User: The target is a bacterial tautomerase family protein: MPLVRISLRRGKSAQHIAAIRNSVYRAMVEAFNVPQNDRFILVHQHDTEEFDYDPNYLDVPRTDDLVIIQIACNNTRTIEQKKAFYQRTAELLSKEPGLRPQDVFINLLETGKENWSFGNGVAQYA
The starting nanobody is: QVQLQESGGGLVQAGGSLRLSCAASGSIFKLAAMDWDRQAPGKQRELVATISKKGRPVYADSVKGRFTISRDNAKNTVYLQMNSLKPEDTAVYYCNALFLNEGLLFEEYWGQGTQVTVSS

A model of the two together, with the target as the first chain:
């Protein structure tokens, strides 16, 4: 069960945003074996003063087309699956919507099953 | 419905060049991102190069500086110019089209592949 938050600068088209959502989801299906219909993706668009990033951190040149993808997920994936996910996400986003790979920023936030409540105040996984 | 037809593969000696072509049928070509992927015997298919619908290319590290992807929207054709070929470039090369349909869902099409063999 991944919960995805995608942050980017405001001003992108609905097609651009849909391409991002679909590319991230496809990468999760392929690399993390996410089931169909397990899709929770939020897109956060930010004005200039709310989107502050370093254009060269770790010698990766970034532009205002930067997309920050944060995924909360259970601690069940190997290092190899994570590396495959990072690579595949950058590949897919380079196809649609056509992002530079340098503008694809991914952070995984791994947690335990007891840290989820999907509704009704119940911990369905614990 | 989209059909993709690769051509231009063959046998070439190391250091040589080939130009692959992929002709697309149908009206969606200018709406699609186009890829060249390759699959060597016993290996997984890997991305070689992609070109966005607006013409921006991205390359795998193993081919940067040697390969050039381009597109001609008037001819509905994507090209891969392969220079300084190495034996490790030996593979079946596949053309791929990816576009976002009216329902905002991905549609993807693959060609049948063309064999490239680089002899030492």
């Amino acid at each position: 069960m991944p919960l995805v938050r995608i942050s980017l600068r405001r001003g992108k088209s609905a097609q651009h945003i849909a391409a991002i959502r679909n590319s991230v989801y496809r990468a999760m299906v392929e690399a993390f074996n996410v089931p169909q219909n397990d899709r929770f993706i939020l897109v956060h668009q930010h004005d200039t003063e709310e989107f502050d990033y370093d254009p060269n951190y770790l010698d990766v040149p970034r532009t205002d087309d930067l997309v920050i993808i944060q995924i909360a997920c259970n601690n069940t994936r190997t290092i190899e699956q994570k590396k495959a996910f990072y690579q595949r996400t950058a590949e897919l986003l380079s196809k649609e919507p056509g992002l530079r790979p340098q503008d694809v920023f991914i952070n995984l936030l791994e947690t335990g099953k007891e840290n989820w409540s999907f509704g009704n105040g119940v911990a369905q996984y614990a | 419905q989209v059909q993709l037809q690769e051509s231009g593969g063959g046998l070439v000696q190391a250091g040589g060049s080939l130009r692959l072509s992929c002709a697309a049928s149908g009206s969606i070509f200018k709406l699609a991102a186009m890829d060249w992927d390759r699959q060597a015997p016993g290996k997984q298919r890997e991305l070689v190069a992609t070109i966005s619908k607006k013409g921006r290319p991205v390359y795998a590290d193993s081919v940067k500086g040697r390969f050039t992807i381009s597109r001609d929207n008037a001819k509905n054709t994507v090209y891969l110019q392969m220079n300084s070929l190495k034996p490790e470039d030996t593979a079946v090369y596949y053309c791929n089209a990816l576009f976002l349909n009216e329902g905002l869902l991905f549609e993807e099409y693959w060609g049948q592949g063309t064999q490239v063999t680089v002899s030492s």
How does it sit on the target?

Model: Every structure and outcome here is computed, with no measured affinity behind it. Numbering runs sequentially along each chain, not by an antibody scheme.

The nanobody spans two helices and a loop. Its CDR3 residues L100, L104 and F106 lie along the target helix containing Q15 to R26. Binder A33, L47 and L98 meet the target's E91 to E96 stretch, while CDR2 reaches the following loop. Salt bridges join binder D35 to target K95 and binder E108 to target R26.

User: The first round makes L31->F, L98->V, L100->I and L104->I. L31 grazes target E96, L98 rests on target K95 and E96, L100 meets target Q15, and L104 meets target Q15, A18 and N22. Does the variant gain or lose affinity?

Model: It is predicted to lose affinity, so the start remains the current lead. No reliable pose emerges. Valine and isoleucine branch close to the backbone and may fit CDR3 poorly, but the four changes cannot be separated.

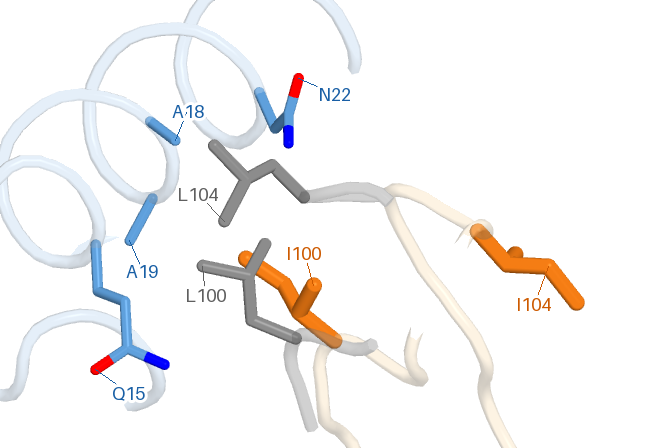
L100->I and L104->I are overlaid on the starting pose near target Q15, A18 and N22, with old side chains gray, new ones orange and target residues blue. In every panel, a dashed line is a polar contact in that particular model; the text counts only contacts that most of the models share.

User: K53 brushes target E96, F106 covers target A19, N22, S23 and E96, and E108 pairs with target R26. If we introduce K53->I, F106->H and E108->D, should we expect improvement?

Model: No, expect a decline. The variant cannot be placed with confidence. Histidine may be too polar for that helix face, and aspartate has less reach toward the arginine.

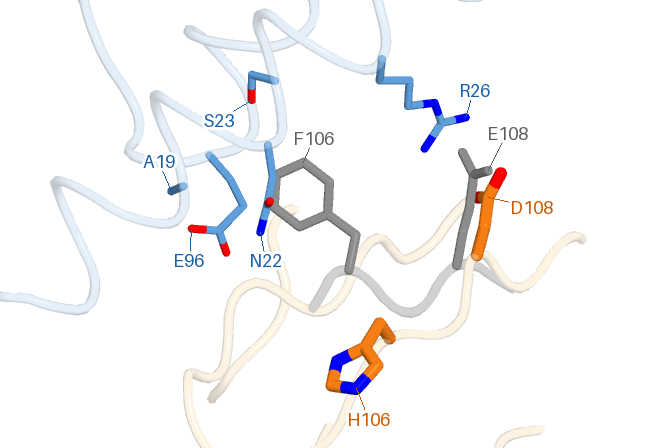
F106->H and E108->D are overlaid on the starting pose beside target N22, S23 and R26.

User: What happens to binding with D35->Q, L104->P and F106->G? D35 pairs with target K95, while the other two lie around target N22.

Model: Binding probably deteriorates, and the pose is uncertain. Glutamine cannot form a salt bridge, glycine has no side chain to pack, and proline restricts the backbone. Any of these could contribute.

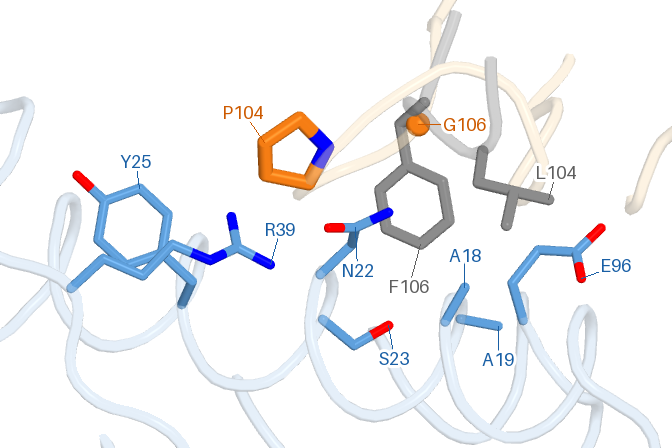
L104->P and F106->G are overlaid on the starting pose near target A18, A19 and N22.

User: Tell me whether S52->N, L98->F, L100->M and F106->L gain or lose affinity. S52 skims target G98, L98 touches target K95 and E96, L100 touches target Q15, and F106 covers target A19, N22, S23 and E96.

Model: They bring a large predicted gain, and this becomes the current lead. F98 adds target R26 and L92 to the leucine's contacts. M100 stretches across target Q15, A18, A19 and E96, and its backbone hydrogen-bonds to that glutamate. L106 settles against target N22, R26 and E96, while N52 stays peripheral. The larger ring and flexible methionine probably fill the space between the helices better, though no change is isolated.

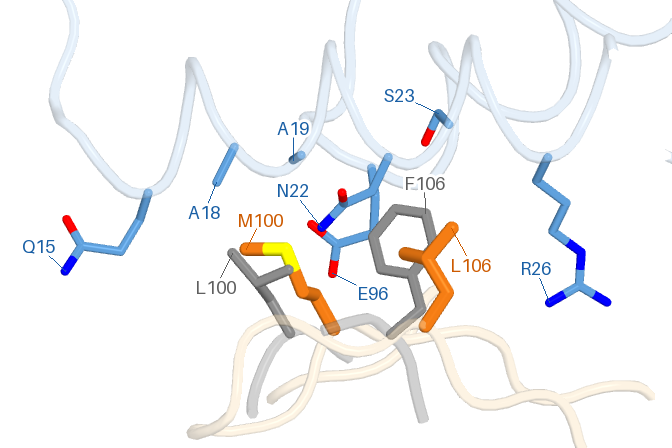
L100->M and F106->L are shown with target Q15, A19, N22, R26 and E96.

User: L31 and F99 only graze target E96, and E108 pairs with target R26. Should L31->I, F99->M and E108->D improve the binder?

Model: No, expect a steep decline. D108 keeps the salt bridge and L106 gains target S23, but F98 loses target R26 and R56 loses target L99 and R100. The shorter acid may shift the arginine away from the ring, although that hardly explains the whole drop.

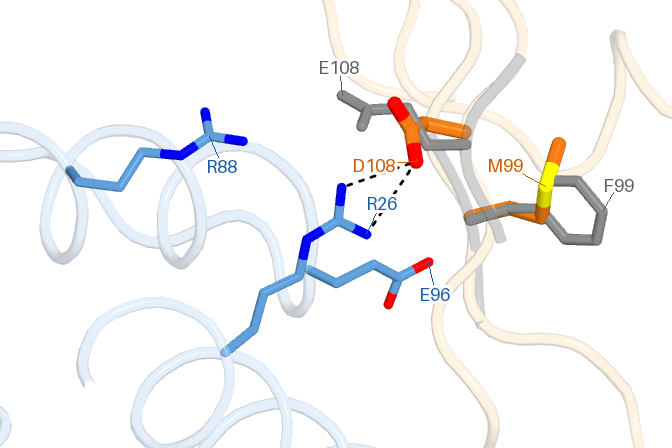
E108->D and F99->M are shown with target R26, R88 and E96.

User: What happens with the reversions M100->L and L106->F? M100 spans target Q15, A18, A19 and E96, and L106 meets target N22, R26 and E96.

Model: Binding probably weakens. L100 reaches only target Q15 and A19, and F106 lies on target A19, N22 and S23. Both lose target E96, and F98 loses target R26. This suggests that M100 and L106, as a pair, help tie the two sides of the site together.

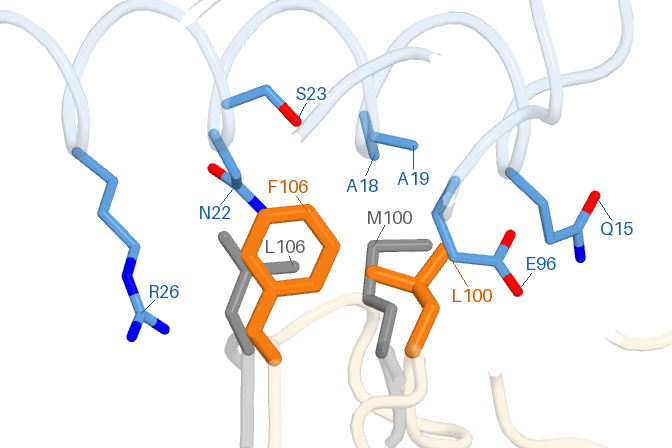
M100->L and L106->F appear beside target Q15, A19, S23 and E96.

User: Does affinity rise or fall with L31->H, F98->W and M100->L? L31 skims target E96, F98 nestles among target R26, L92, K95 and E96, and M100 links target Q15 and E96.

Model: Predicted affinity falls sharply, with no dependable pose. Tryptophan may be too bulky here, and the methionine's reach may again be missed.

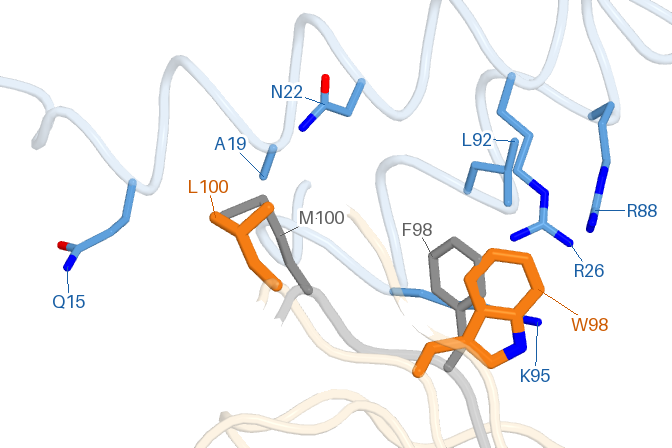
M100->L and F98->W appear with target Q15, R26, L92 and K95.

User: L31 lightly touches target E96, T50 lightly touches target S94 and K95, and L106 rests on target N22, R26 and E96. Would L31->V, T50->A and L106->V be an improvement?

Model: No, a large decline is expected, and the binder's placement is unresolved. All three side chains shrink. Position 106 has the most packing to lose, so valine there is a plausible cause.

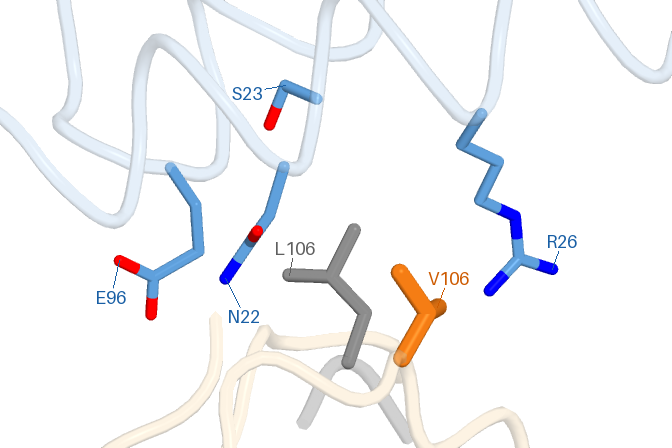
L106->V is overlaid on the earlier pose near target N22, R26 and E96.

User: What happens when the binder carries F98->E and F99->R? F98 contacts target R26, L92, K95 and E96, whereas F99 just brushes that glutamate.

Model: Binding probably deteriorates severely, and no convincing pose is found. An acid might seem suited to target R26 and K95, but the ring likely exploits their long aliphatic stems. Glutamate could also repel target E96.

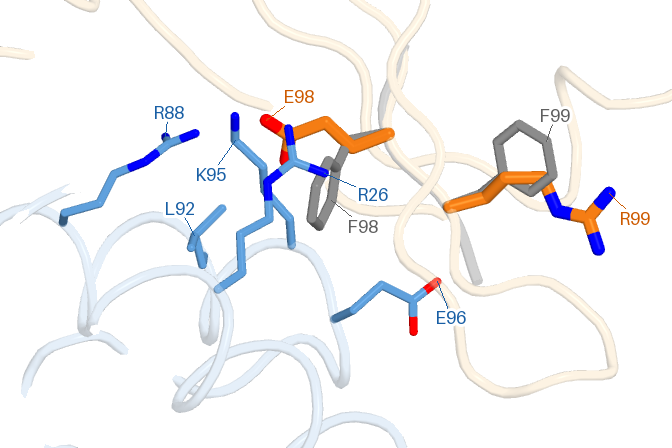
F98->E and F99->R are overlaid on the earlier pose near target R26, K95 and E96.

User: Tell me how affinity responds to L31->I, D35->N, F98->Y and L104->K. L31 grazes target E96, D35 pairs with target K95, F98 sits by target R26 and L92, and L104 meets target A18 and N22.

Model: The predicted loss is large, with no trustworthy pose. Neutralizing D35 removes the target lysine's charge partner, a reasonable suspect, though the other changes may share responsibility.

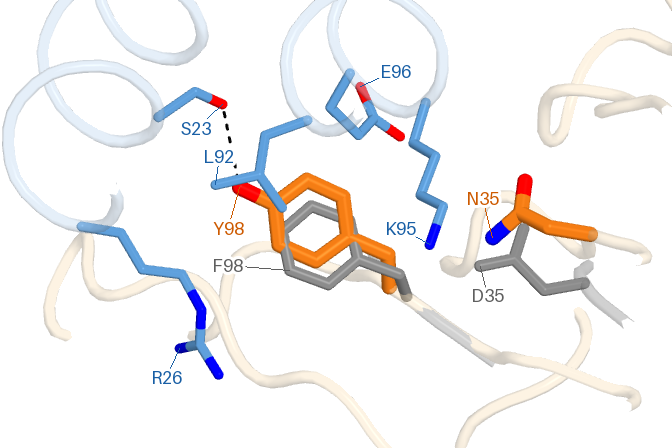
F98->Y and D35->N are shown with target R26, L92 and K95.

User: T50 scarcely reaches target S94 and K95, and F99 skims target E96. L104 touches target A18, with a backbone hydrogen bond to target N22. Should we expect improvement from T50->Y, F99->Y and L104->Q?

Model: Yes, improvement is expected, and all three enter the current lead. Y50 lies against target E91, S94 and K95 and hydrogen-bonds to the serine. Y99 and Q104 keep their predecessors' contacts, so Y50 is the likeliest contributor.

Elsewhere, N52 bonds to the backbone of target S94, and K53 forms a salt bridge with target E96. In exchange, target E91 loses binder L47 and lies near the like-charged binder D35, and R56 loses its bond to target L99.

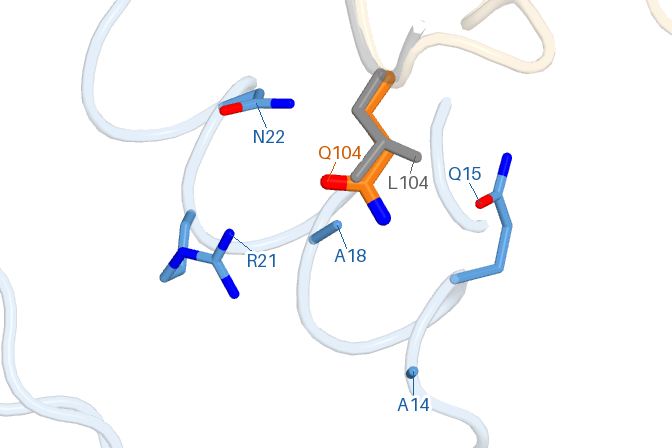
L104->Q is shown with target A18, R21 and N22.

User: What do V58->Y, F98->Y and E108->D do to binding? V58 now has no stable contact, F98 meets target R26, L92, K95 and E96, and E108 pairs with target R26.

Model: Binding probably worsens, despite added contacts. Y58 reaches target S94 and P101, Y98 keeps its packing and hydrogen-bonds to target S23, and D108 retains the bridge. These contacts do not explain the decline. Burying a hydroxyl or shortening the acid may carry a hidden cost.

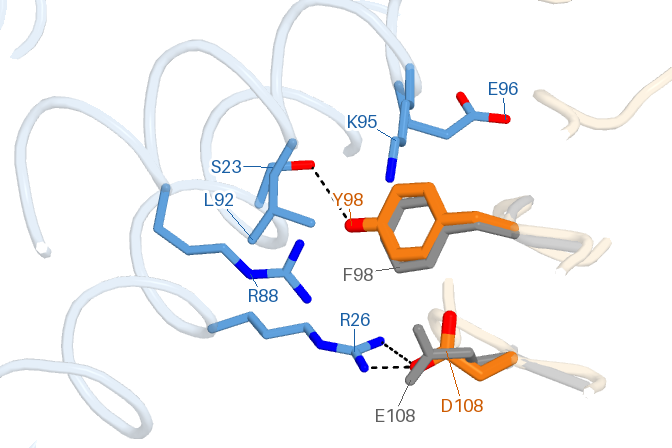
F98->Y and E108->D appear with target S23, R26 and K95.

User: Neither V58 nor L105 holds a consistent target contact. Does a variant with V58->Y and L105->E gain or lose affinity?

Model: It gains predicted affinity and becomes the current lead. Y58 rests on target S94 and P101, while E105 makes no lasting contact. Aromatic rings pack well against proline, which may explain the gain. It also suggests that the previous round's decline comes from F98->Y, E108->D or both.

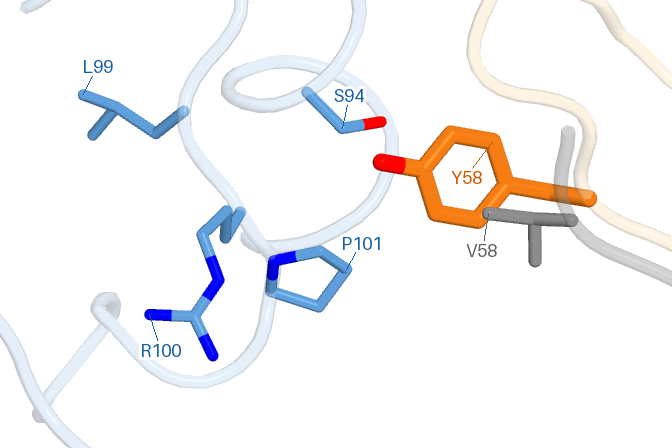
V58->Y appears beside target S94, R100 and P101.

User: D35 pairs with target K95, R56 bonds to the backbone of target G98, Y58 covers target S94 and P101, and Y99 brushes target E96. Should D35->Q, R56->K, Y58->L and Y99->L help?

Model: No, expect a major decline. Without a reliable pose, I can only infer that losing the salt bridge, the arginine's hydrogen bonding or the ring at 58 loosens this side of the interface.

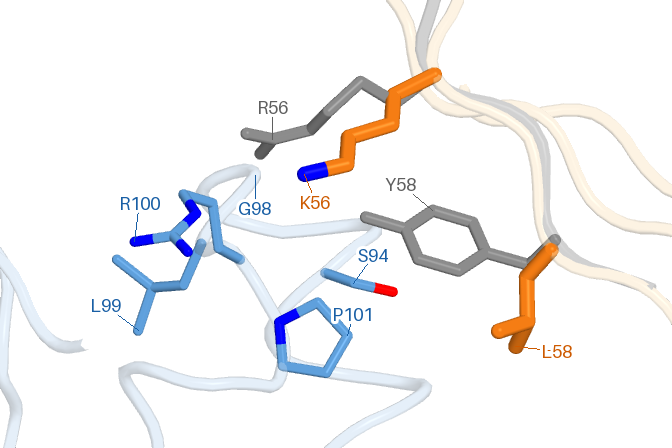
Y58->L and R56->K are overlaid on the earlier pose near target S94, G98 and P101.

User: What happens with K54->Q, Y58->N, M100->T and L106->S? K54 bonds to the backbone of target G98, Y58 covers target S94 and P101, and M100 and L106 link the target's first helix to its E96.

Model: Binding probably deteriorates greatly. Hydrogen bonds appear from Q54 to the backbone of target P97, from T100 to target E96, and from Q104 to target R21. However, N58 disengages, T100 loses target A18 and A19, S106 only grazes target N22, and Y50 loses its bond to target S94. Added polar bonds apparently cannot replace the lost packing.

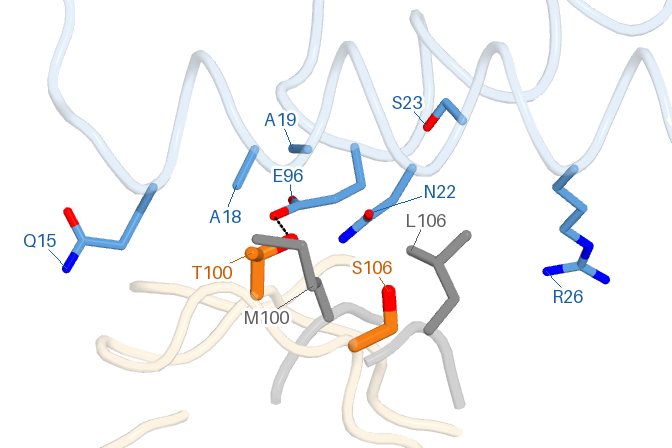
M100->T and L106->S are shown with target Q15, A19, N22 and E96.

User: D35 pairs with target K95, R56 bonds to target G98, and E108 pairs with target R26. Is affinity gained or lost with D35->N, R56->K and E108->R?

Model: A heavy loss is predicted, and the pose is undetermined. Both original salt bridges lose their acids, and R108 would face a target arginine, so poor charge matching is the likely reason.

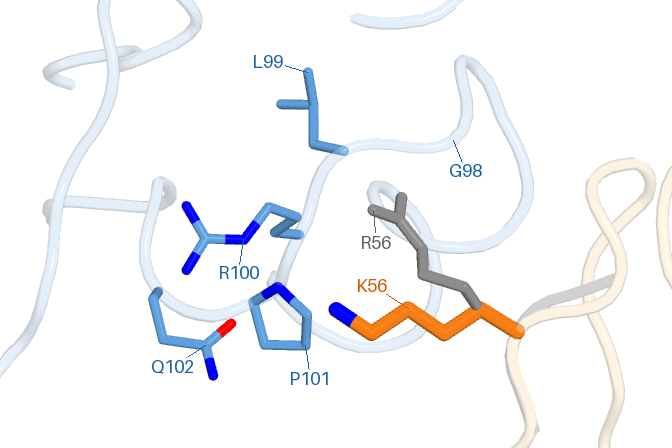
R56->K is overlaid on the earlier pose near target G98, L99 and R100.

User: Which design is best overall?

Model: The design from round thirteen: QVQLQESGGGLVQAGGSLRLSCAASGSIFKLAAMDWDRQAPGKQRELVAYINKKGRPYYADSVKGRFTISRDNAKNTVYLQMNSLKPEDTAVYYCNAFYMNEGQELEEYWGQGTQVTVSS

It carries T50->Y, S52->N, V58->Y, L98->F, F99->Y, L100->M, L104->Q, L105->E and F106->L. It is predicted to bind far better than the start, with moderate confidence in the modelled interface.

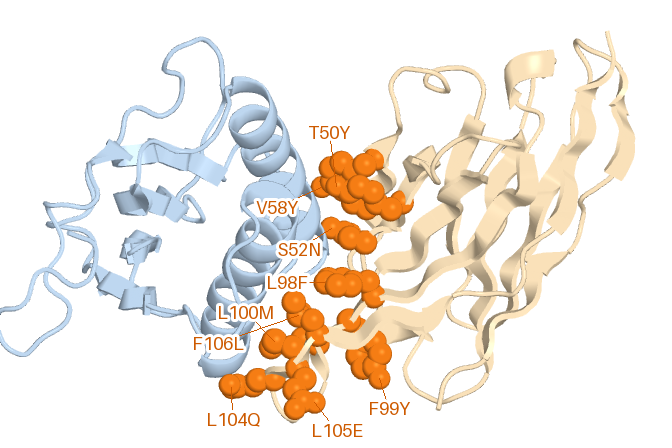
The whole final complex shows the target in pale blue, the binder in pale orange and side chains that differ from the start as orange spheres.

User: What does this target want from a binder?

Model: The predictions favor a hydrophobic CDR3 center, with phenylalanine at 98, methionine at 100 and leucine at 106 linking the target's first helix to its E96. They favor tyrosines at binder 50 and 58 around target S94, and the acids D35 and E108 opposite target K95 and R26. Binder N52, K53, K54 and R56 add polar contacts along target S94 to G98, while position 104 bonds through its backbone and accepts glutamine.

They disfavor neutralizing D35, shortening or reversing the acid at 108, placing charge or a larger ring at 98, and using small polar residues at 58, 100 and 106. Since every round combines changes, each single-position preference remains an inference.